User: What is the target, and where does the binder sit on it?

Target sequence: MRAKGPRAGGSERSSRGAEAADVLRRMADVLKRGAVMLDLQCPVCASPLFRLRSGEIWCVKCQKRVVVVKEGEEPITAMSDILLASLEETLLRKLQELDAAMRNEEDPGRLRELNALISGLLDNLEKVRRIARRRR

Starting binder sequence: DPFVLNLKGQNDGKPPVSADELERQNQEGMDELQRILDDKSLSVDEKAELFYREAWKMARLFRRNFALHPELVEKLMKEFQDKFLEIMEKVLAQ

The two are predicted to dock like this:
Amino acid sequence: MRAKGPRAGGSERSSRGAEAADVLRRMADVLKRGAVMLDLQCPVCASPLFRLRSGEIWCVKCQKRVVVVKEGEEPITAMSDILLASLEETLLRKLQELDAAMRNEEDPGRLRELNALISGLLDNLEKVRRIARRRR
Amino acid sequence: DPFVLNLKGQNDGKPPVSADELERQNQEGMDELQRILDDKSLSVDEKAELFYREAWKMARLFRRNFALHPELVEKLMKEFQDKFLEIMEKVLAQ
């Protein structure tokens, strides 16, 4: 019984071929799903970028989302991701503050107001997280 | 976490060409994909590298010419994309 020795040369060729086929398969898949090849190049690997049906711009080879910035304008896609993350953090901080305020509050009217604020912030937090999951 | 692309960084400095020359170069790009597919001396990974290089070259061509020929570039990009998908499916079937 002979155990196969190291196949560094053959293993490396098989790995390169498998990786290449995987990239080609992913490109075919996005095209079949309605992606459009753009006249933009990935800033890292220079391969053509694709606009997915979700609206995201994607580098299939690097498996990375690409945010496009126009000179003199804020990057809308990048800003949206940043704003979603910042809003989530702000909502969490406000919930913590309201929790602390409720712990110290004895007036029933004020407690109702705090509870309504918490409920609204939780609804907004749920919305922000749902939107963030769709974009990922 | 995502990559950032500055639109000004997509200019390679080469001049645009005529509409006829753009059509010719797009056909040549599609023909090159076919030649790569048909080359029996190339492994899958060698073919893939050549396909990426051709797609890269064509993306530069379309970018260079979009300002002067926007509708033609959109049409030719679609034609190239359809051919590229056809070739990818054929490579994967081998």

Expert: The target is Sjögren's syndrome/scleroderma autoantigen 1 from an unclassified Candidatus Bathyarchaeota archaeon. Its site includes a hydrophobic helical face (Leu24, Met27, Leu31), a loop around Met37 and a strand through Arg65 to Val69. The 94-residue minibinder pairs its own short strand with that strand and lays helices 2 and 3 across the rest. Every binding verdict here comes from scoring the interfaces of predicted structures, so neither structures nor outcomes are measured.

User: Is the variant with p.Ala55Phe and p.Gln81Val a poorer binder than the start?

Expert: Yes, it is predicted to be poorer, so the start remains our reference, the best design so far. On binder helix 2, Phe55 reaches beyond target Pro48 to Met27, Leu31, Met37 and Phe50. On helix 3, however, Val81 cannot make glutamine's hydrogen bonds to the target backbone at Ala35 and Met37. That loss may outweigh the added packing, though neither mutation is isolated.

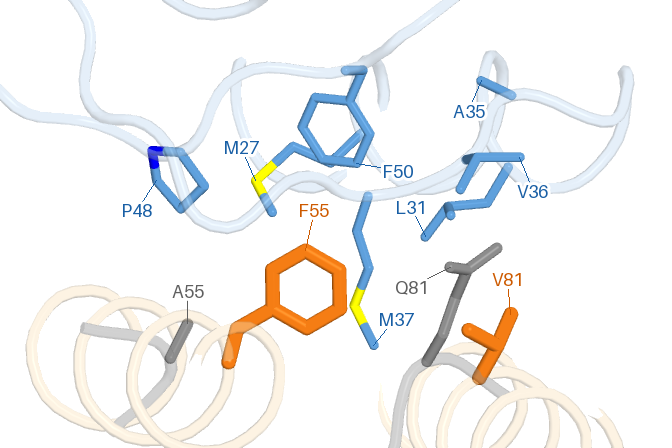
p.Ala55Phe and p.Gln81Val, with old side chains gray, new ones orange and target residues, including Leu31, Met37 and Pro48, blue. Throughout, dashed lines are the polar contacts of just the one model drawn; a bond that most other predictions lack is treated as absent in the text.

User: How does p.Phe62His change affinity?

Expert: It probably raises it, by prediction, and this variant becomes the reference. Phe62 on binder helix 2 only grazes target Asp39, and histidine has no lasting target contact. Elsewhere, binder Tyr52 gains target Pro48 while binder Gln10 loses its contacts. None of this clearly explains the gain.

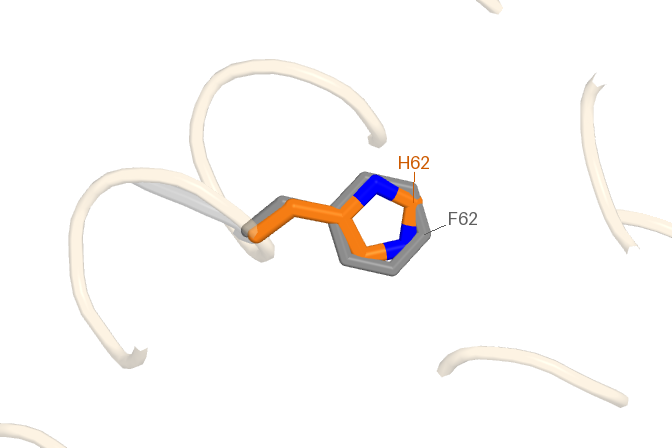
p.Phe62His, with the old binder laid onto the new pose.

User: Can I order p.Met88Ser without worrying about losing binding?

Expert: Yes, binding is expected to improve, and Ser88 joins His62 in the reference. Both side chains touch target Leu24 from helix 3, but the pose shifts and binder Gln10 regains its hydrogen bond to the target's Gln41 backbone. A smaller residue may let the helix settle more comfortably.

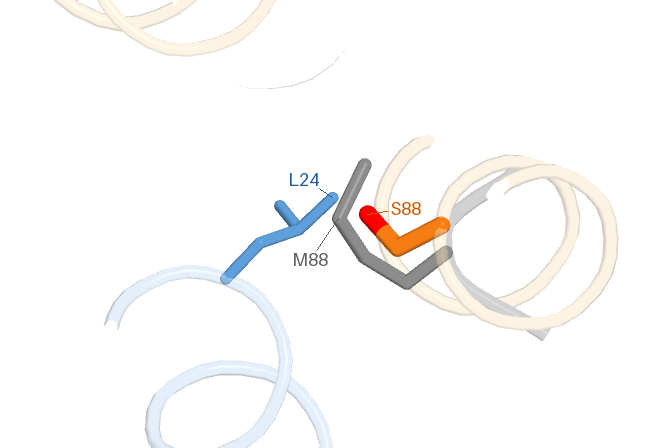
p.Met88Ser beside target Leu24, with the old binder laid onto the new pose.

User: How do p.Ala67Tyr and p.Ser88Phe affect the thermodynamic favourability of binding?

Expert: It goes down sharply in the prediction, so both are dropped. In the reference, Ala67 on binder helix 2 has no stable target contact, and Ser88 meets target Leu24. The variant cannot be placed reliably, so its contacts are unknown. Crowding by Phe88 would fit the previous step, but Tyr67 could also be responsible.

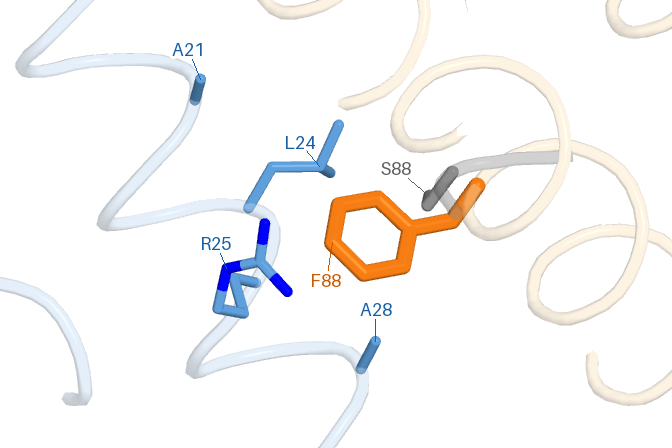
p.Ser88Phe with target Ala21, Leu24, Arg25 and Ala28.

User: Is the effect of p.Phe66Arg with p.Met77Glu on affinity positive, negative or null?

Expert: Null, as modelled, and the reference stands. Binder Phe66 only brushes target Asp39, whereas Arg66 forms a salt bridge with it in a shifted pose. Binder Met77 rests against target Leu38 and Asp39, whereas Glu77 puts a like charge near that aspartate. Attraction and repulsion may cancel.

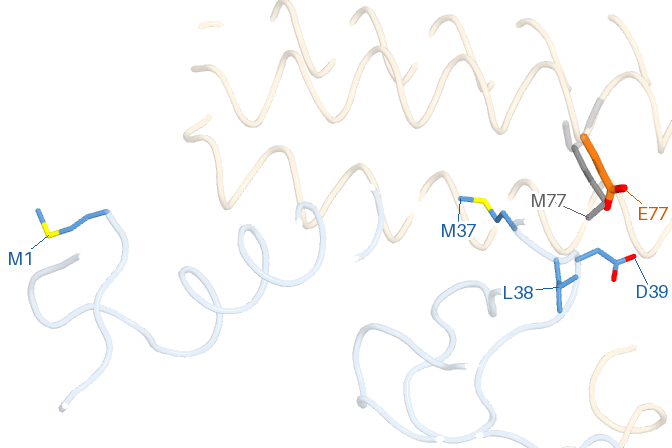
p.Met77Glu with target Met37, Leu38 and Asp39.

User: Tag the variant with p.Val4Phe and p.Phe66Trp as better, worse or tie.

Expert: A predicted tie, so neither is kept. On the binder strand, valine touches target Val69, and phenylalanine adds Val67 and Pro75 without evident benefit. Binder Trp66, like the phenylalanine it replaces, hardly reaches target Asp39.

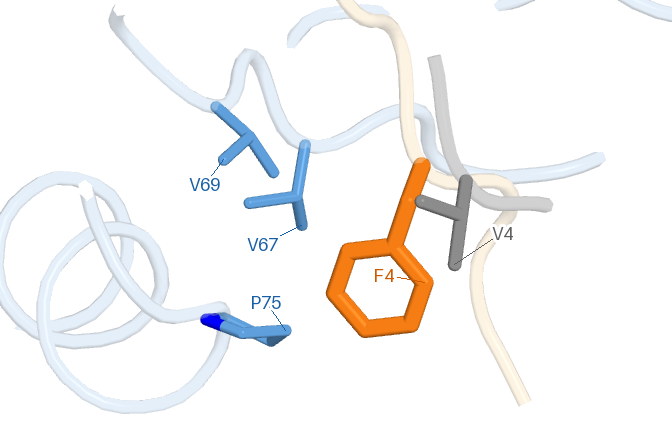
p.Val4Phe with target Val67, Val69 and Pro75.

User: Is the p.Val44Gly variant a poorer binder than the reference?

Expert: No, it is computed to be equivalent and is not kept. Binder helix 2 loses a marginal contact with target Ala21. The pose shifts, and binder Tyr52 trades hydrogen bonds to the target backbone at Ala20 and Leu24 for one at Cys45, perhaps an even exchange.

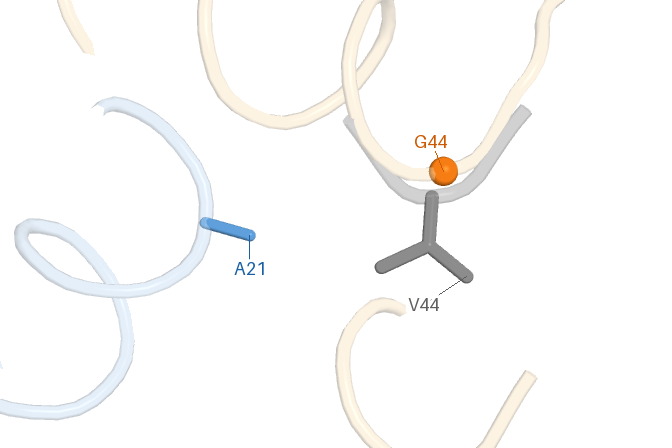
p.Val44Gly beside target Ala21.

User: How does p.Lys8Asp change affinity?

Expert: It probably leaves predicted affinity unchanged, and Lys8 stays. This binder loop residue forms a salt bridge with target Glu71, whereas aspartate brings a like charge close. Tolerance of the reversal suggests that the bridge contributes little.

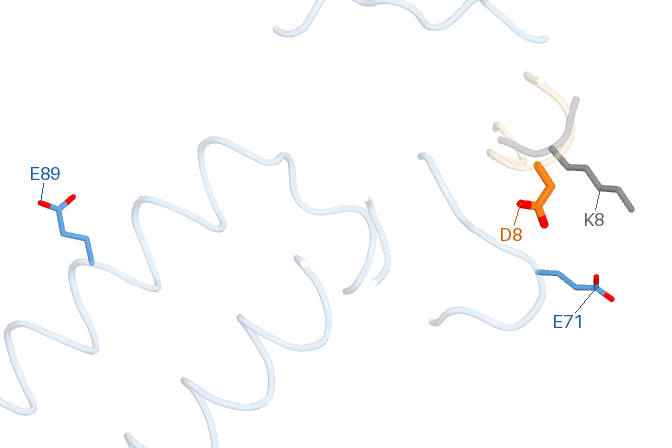
p.Lys8Asp with target Glu71 and Glu89.

User: Can I order p.Phe84Val without risking binding?

Expert: No, predicted binding drops steeply, so Phe84 stays. From binder helix 3, its ring spans target Leu24, Met27 and Met37, while valine reaches only Met37. Valine is hydrophobic too, but seems too short to cover this patch between the target's helix and loop.

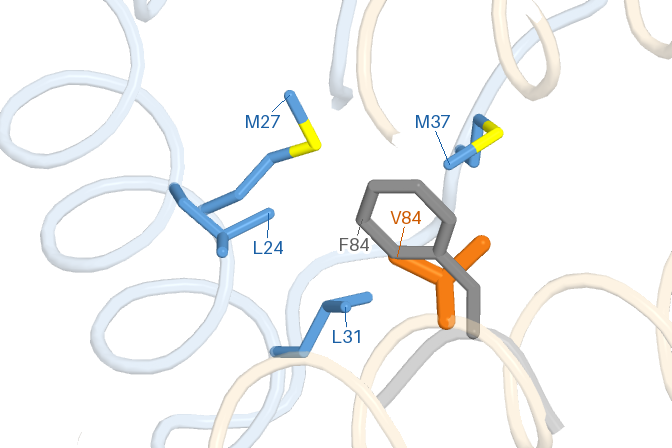
p.Phe84Val with target Leu24, Met27, Leu31 and Met37.

User: How is the favourability of binding affected by p.Tyr52Gln with p.Trp56Ala?

Expert: It goes up in the prediction, and both helix 2 mutations enter the reference. Gln52 keeps tyrosine's hydrogen bond to the target's Ala20 backbone and its contacts with Val23 and Met27, but loses the bond to Leu24. Binder Trp56 lies against target Gln41 and Ala46, whereas Ala56 meets Pro48. The pose shifts, so less bulk may seat the helix better, though neither mutation can be credited alone.

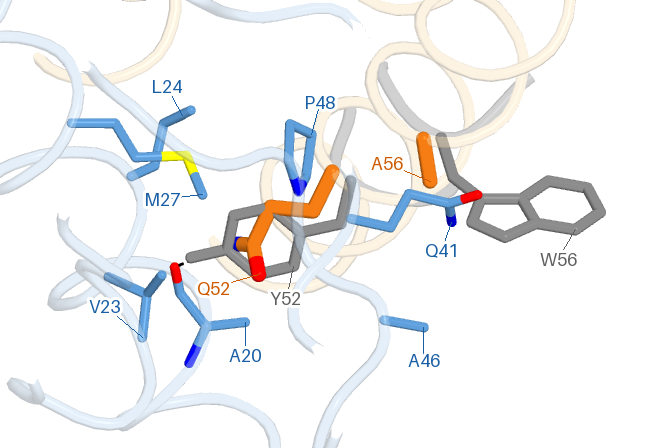
p.Tyr52Gln and p.Trp56Ala with target Ala20, Val23, Met27, Gln41 and Pro48.

User: Is the effect of p.Val4Tyr with p.Gln10Glu positive, negative or null?

Expert: Null for predicted affinity, so neither is kept. Binder Tyr4 touches target Val67 instead of Val69. In the binder loop, Glu10 gives up glutamine's contacts with target Leu40 and Gln41, including the hydrogen bond, which suggests these are dispensable.

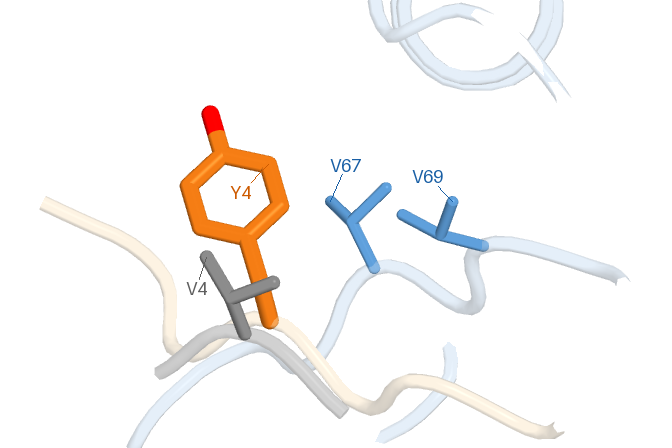
p.Val4Tyr with target Val67 and Val69.

User: Tag the p.Gln10Tyr variant as better, worse or tie.

Expert: A tie, as computed, and Gln10 stays. Tyrosine preserves the contact with target Leu40 and the hydrogen bond to the Gln41 backbone. Binder Lys8 loses its salt bridge, again at no apparent cost.

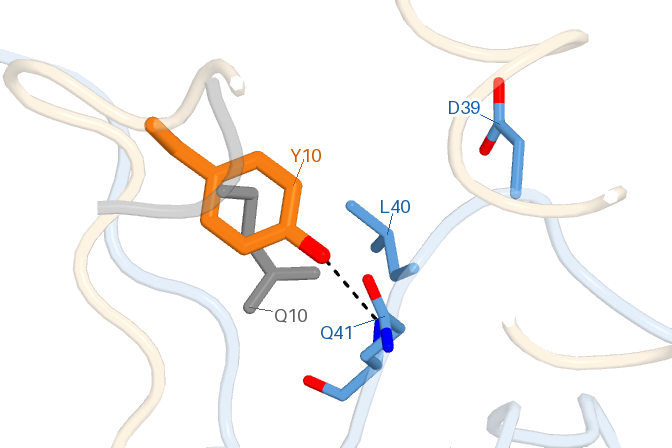
p.Gln10Tyr with target Asp39, Leu40 and Gln41.

User: Does p.Phe3Glu make a poorer binder?

Expert: No, an equivalent one by prediction, leaving the reference unchanged. Phe3 on the binder strand contacts target Cys42, Val44, Cys62, Lys64 and Val66. Glutamate retains Val44 and Lys64 and forms a salt bridge with the lysine, possibly offsetting the lost packing. The backbone hydrogen bonds to target Arg65 and Val67 persist.

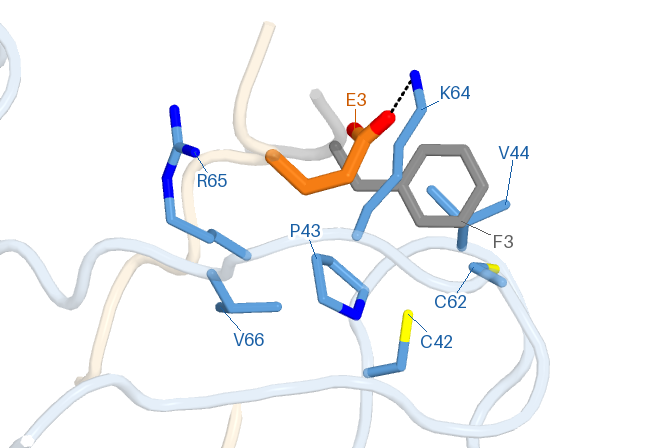
p.Phe3Glu with target Cys42, Val44, Cys62, Lys64 and Val66.

User: What does p.Lys8Tyr do to affinity?

Expert: Probably nothing, according to the prediction, so it is not kept. Tyrosine exchanges the salt bridge for contacts along target Lys70 to Pro75. Touching more of this stretch seems to bring no net advantage.

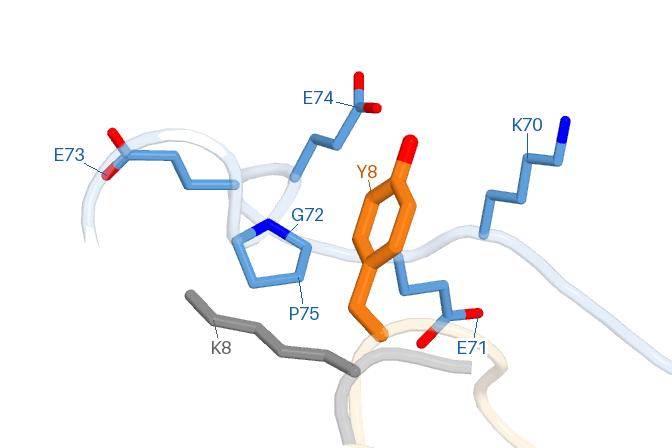
p.Lys8Tyr with target Lys70 to Pro75, the old binder laid onto the new pose.

User: Can I order p.Pro2Asp with p.Glu49Met without losing binding?

Expert: Yes, binding is expected to hold steady, though the reference stays as it is. Near the binder's N-terminus, Asp2 keeps proline's contacts with target Arg65 and Val67 and adds a salt bridge to the arginine. Competition from water may limit its value. Binder position 49 only skims target Ala20 with either side chain.

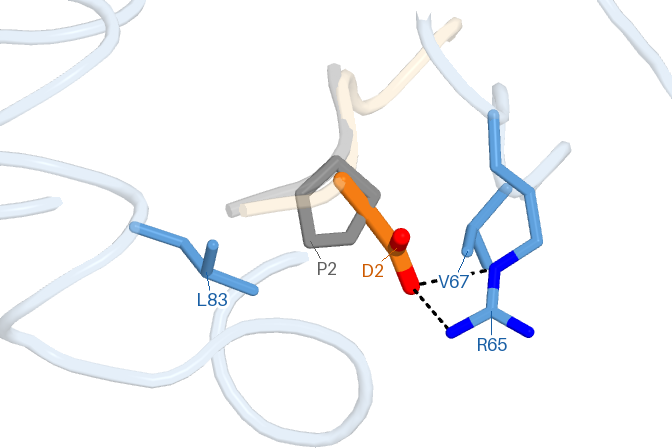
p.Pro2Asp with target Arg65, Val67 and Leu83, the old binder laid onto the new pose.

User: How does p.Leu7Gln affect the favourability of binding?

Expert: It is unaffected in the model, and Leu7 stays. Either residue in this binder loop touches target Val68 and Lys70 and makes a backbone hydrogen bond with Val69, so a hydrophobic side chain seems unnecessary.

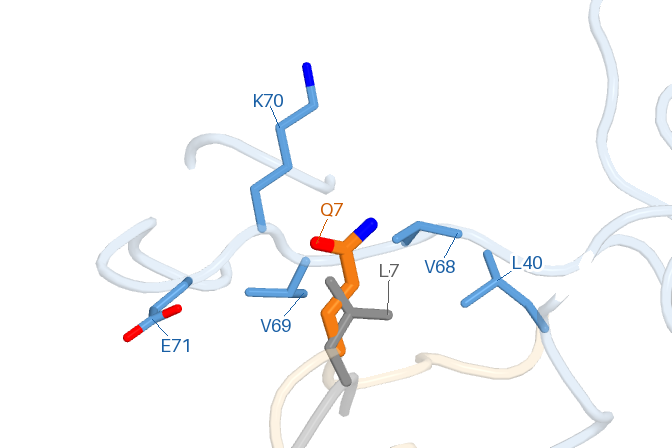
p.Leu7Gln with target Val68, Val69 and Lys70.

User: Is the effect of p.Gln81Gly with p.Phe84Asp positive, negative or null?

Expert: Strongly negative for predicted affinity, so both are dropped. Binder Gly81 loses the hydrogen bonds to target Ala35 and Met37 and may loosen helix 3. Binder Asp84 retains only target Leu31, abandoning Leu24, Met27 and Met37. A charge in this oily patch is probably costly, and the result agrees with p.Phe84Val, but this step cannot separate the two mutations.

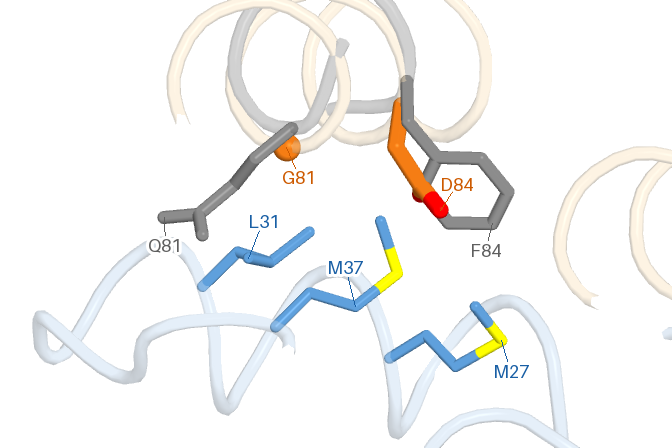
p.Gln81Gly and p.Phe84Asp with target Met27, Leu31 and Met37, the old binder laid onto the new pose.

User: Is p.Leu92Ala better, worse or a tie?

Expert: A modelled tie, and Leu92 stays. Near the end of binder helix 3, leucine lies against target Leu24 and Arg25, while alanine has no persistent contact. This packing appears peripheral.

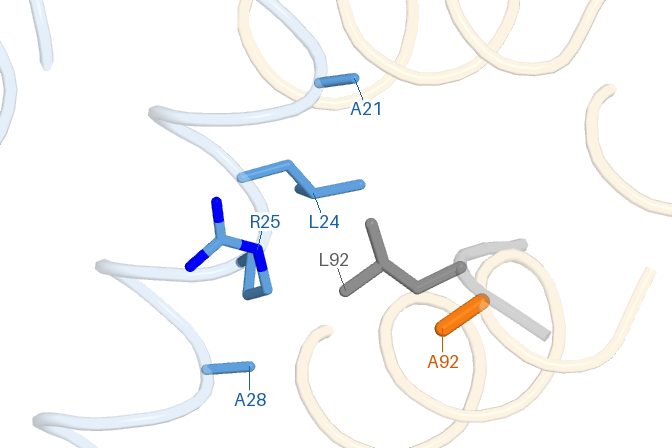
p.Leu92Ala with target Ala21, Leu24, Arg25 and Ala28.

User: Is the variant with p.Ala59Gly and p.Phe66Asp a poorer binder?

Expert: No, it is predicted to be equivalent, and neither is kept. On binder helix 2, Ala59 rests against target Asp39, while glycine only grazes Asp39 and Gln41. Binder Asp66 loses phenylalanine's faint contact with the same aspartate. Neither contact seems to carry much weight.

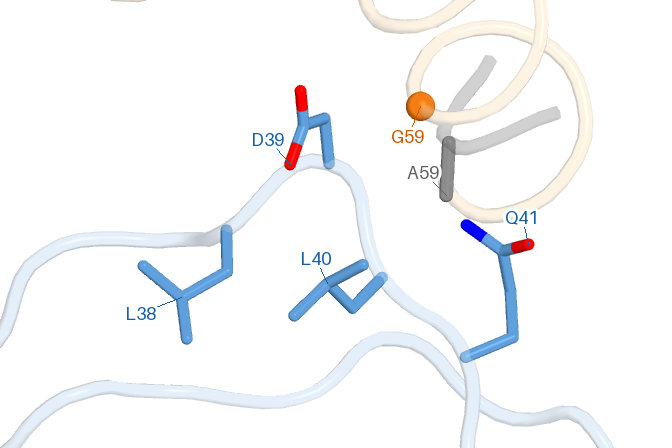
p.Ala59Gly with target Leu38, Asp39, Leu40 and Gln41.

User: Which design is best overall?

Expert: The reference carrying p.Tyr52Gln, p.Trp56Ala, p.Phe62His and p.Met88Ser. It is predicted to bind far better than the start, with a confidently modelled interface.

Final sequence: DPFVLNLKGQNDGKPPVSADELERQNQEGMDELQRILDDKSLSVDEKAELFQREAAKMARLHRRNFALHPELVEKLMKEFQDKFLEISEKVLAQ

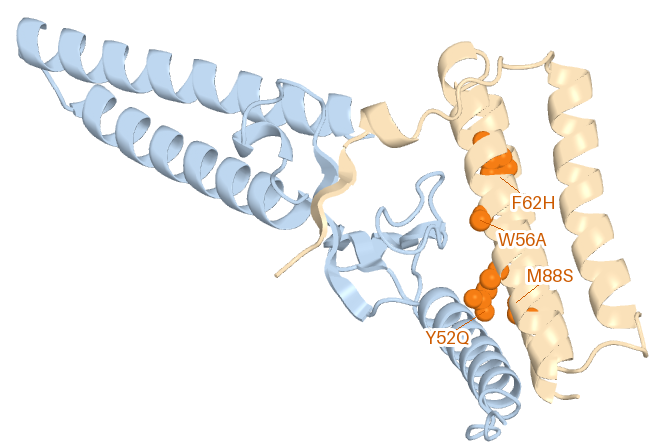
The final complex, with the target pale blue, the binder pale orange and side chains that differ from the start as orange spheres.

User: What does this target want from a binder?

Expert: Most clearly, the predictions favour a large hydrophobic side chain at binder position 84, where phenylalanine covers target Leu24, Met27, Leu31 and Met37. Shrinking it is best avoided, and probably so is adding charge. They also favour keeping binder Gln81, which hydrogen bonds to the target loop's backbone, although that evidence comes only from paired mutations.

Elsewhere on the binder helices, less bulk is often favoured: serine at 88, glutamine at 52 together with alanine at 56, and, for unclear reasons, histidine at 62. Avoid combining Phe88 with Tyr67, or Phe55 with Val81.

The binder's strand and adjoining loop keep their backbone pairing with target Arg65, Val67 and Val69 while accepting varied side chains. The extra aromatic contacts and salt bridges tried there bring no predicted gain.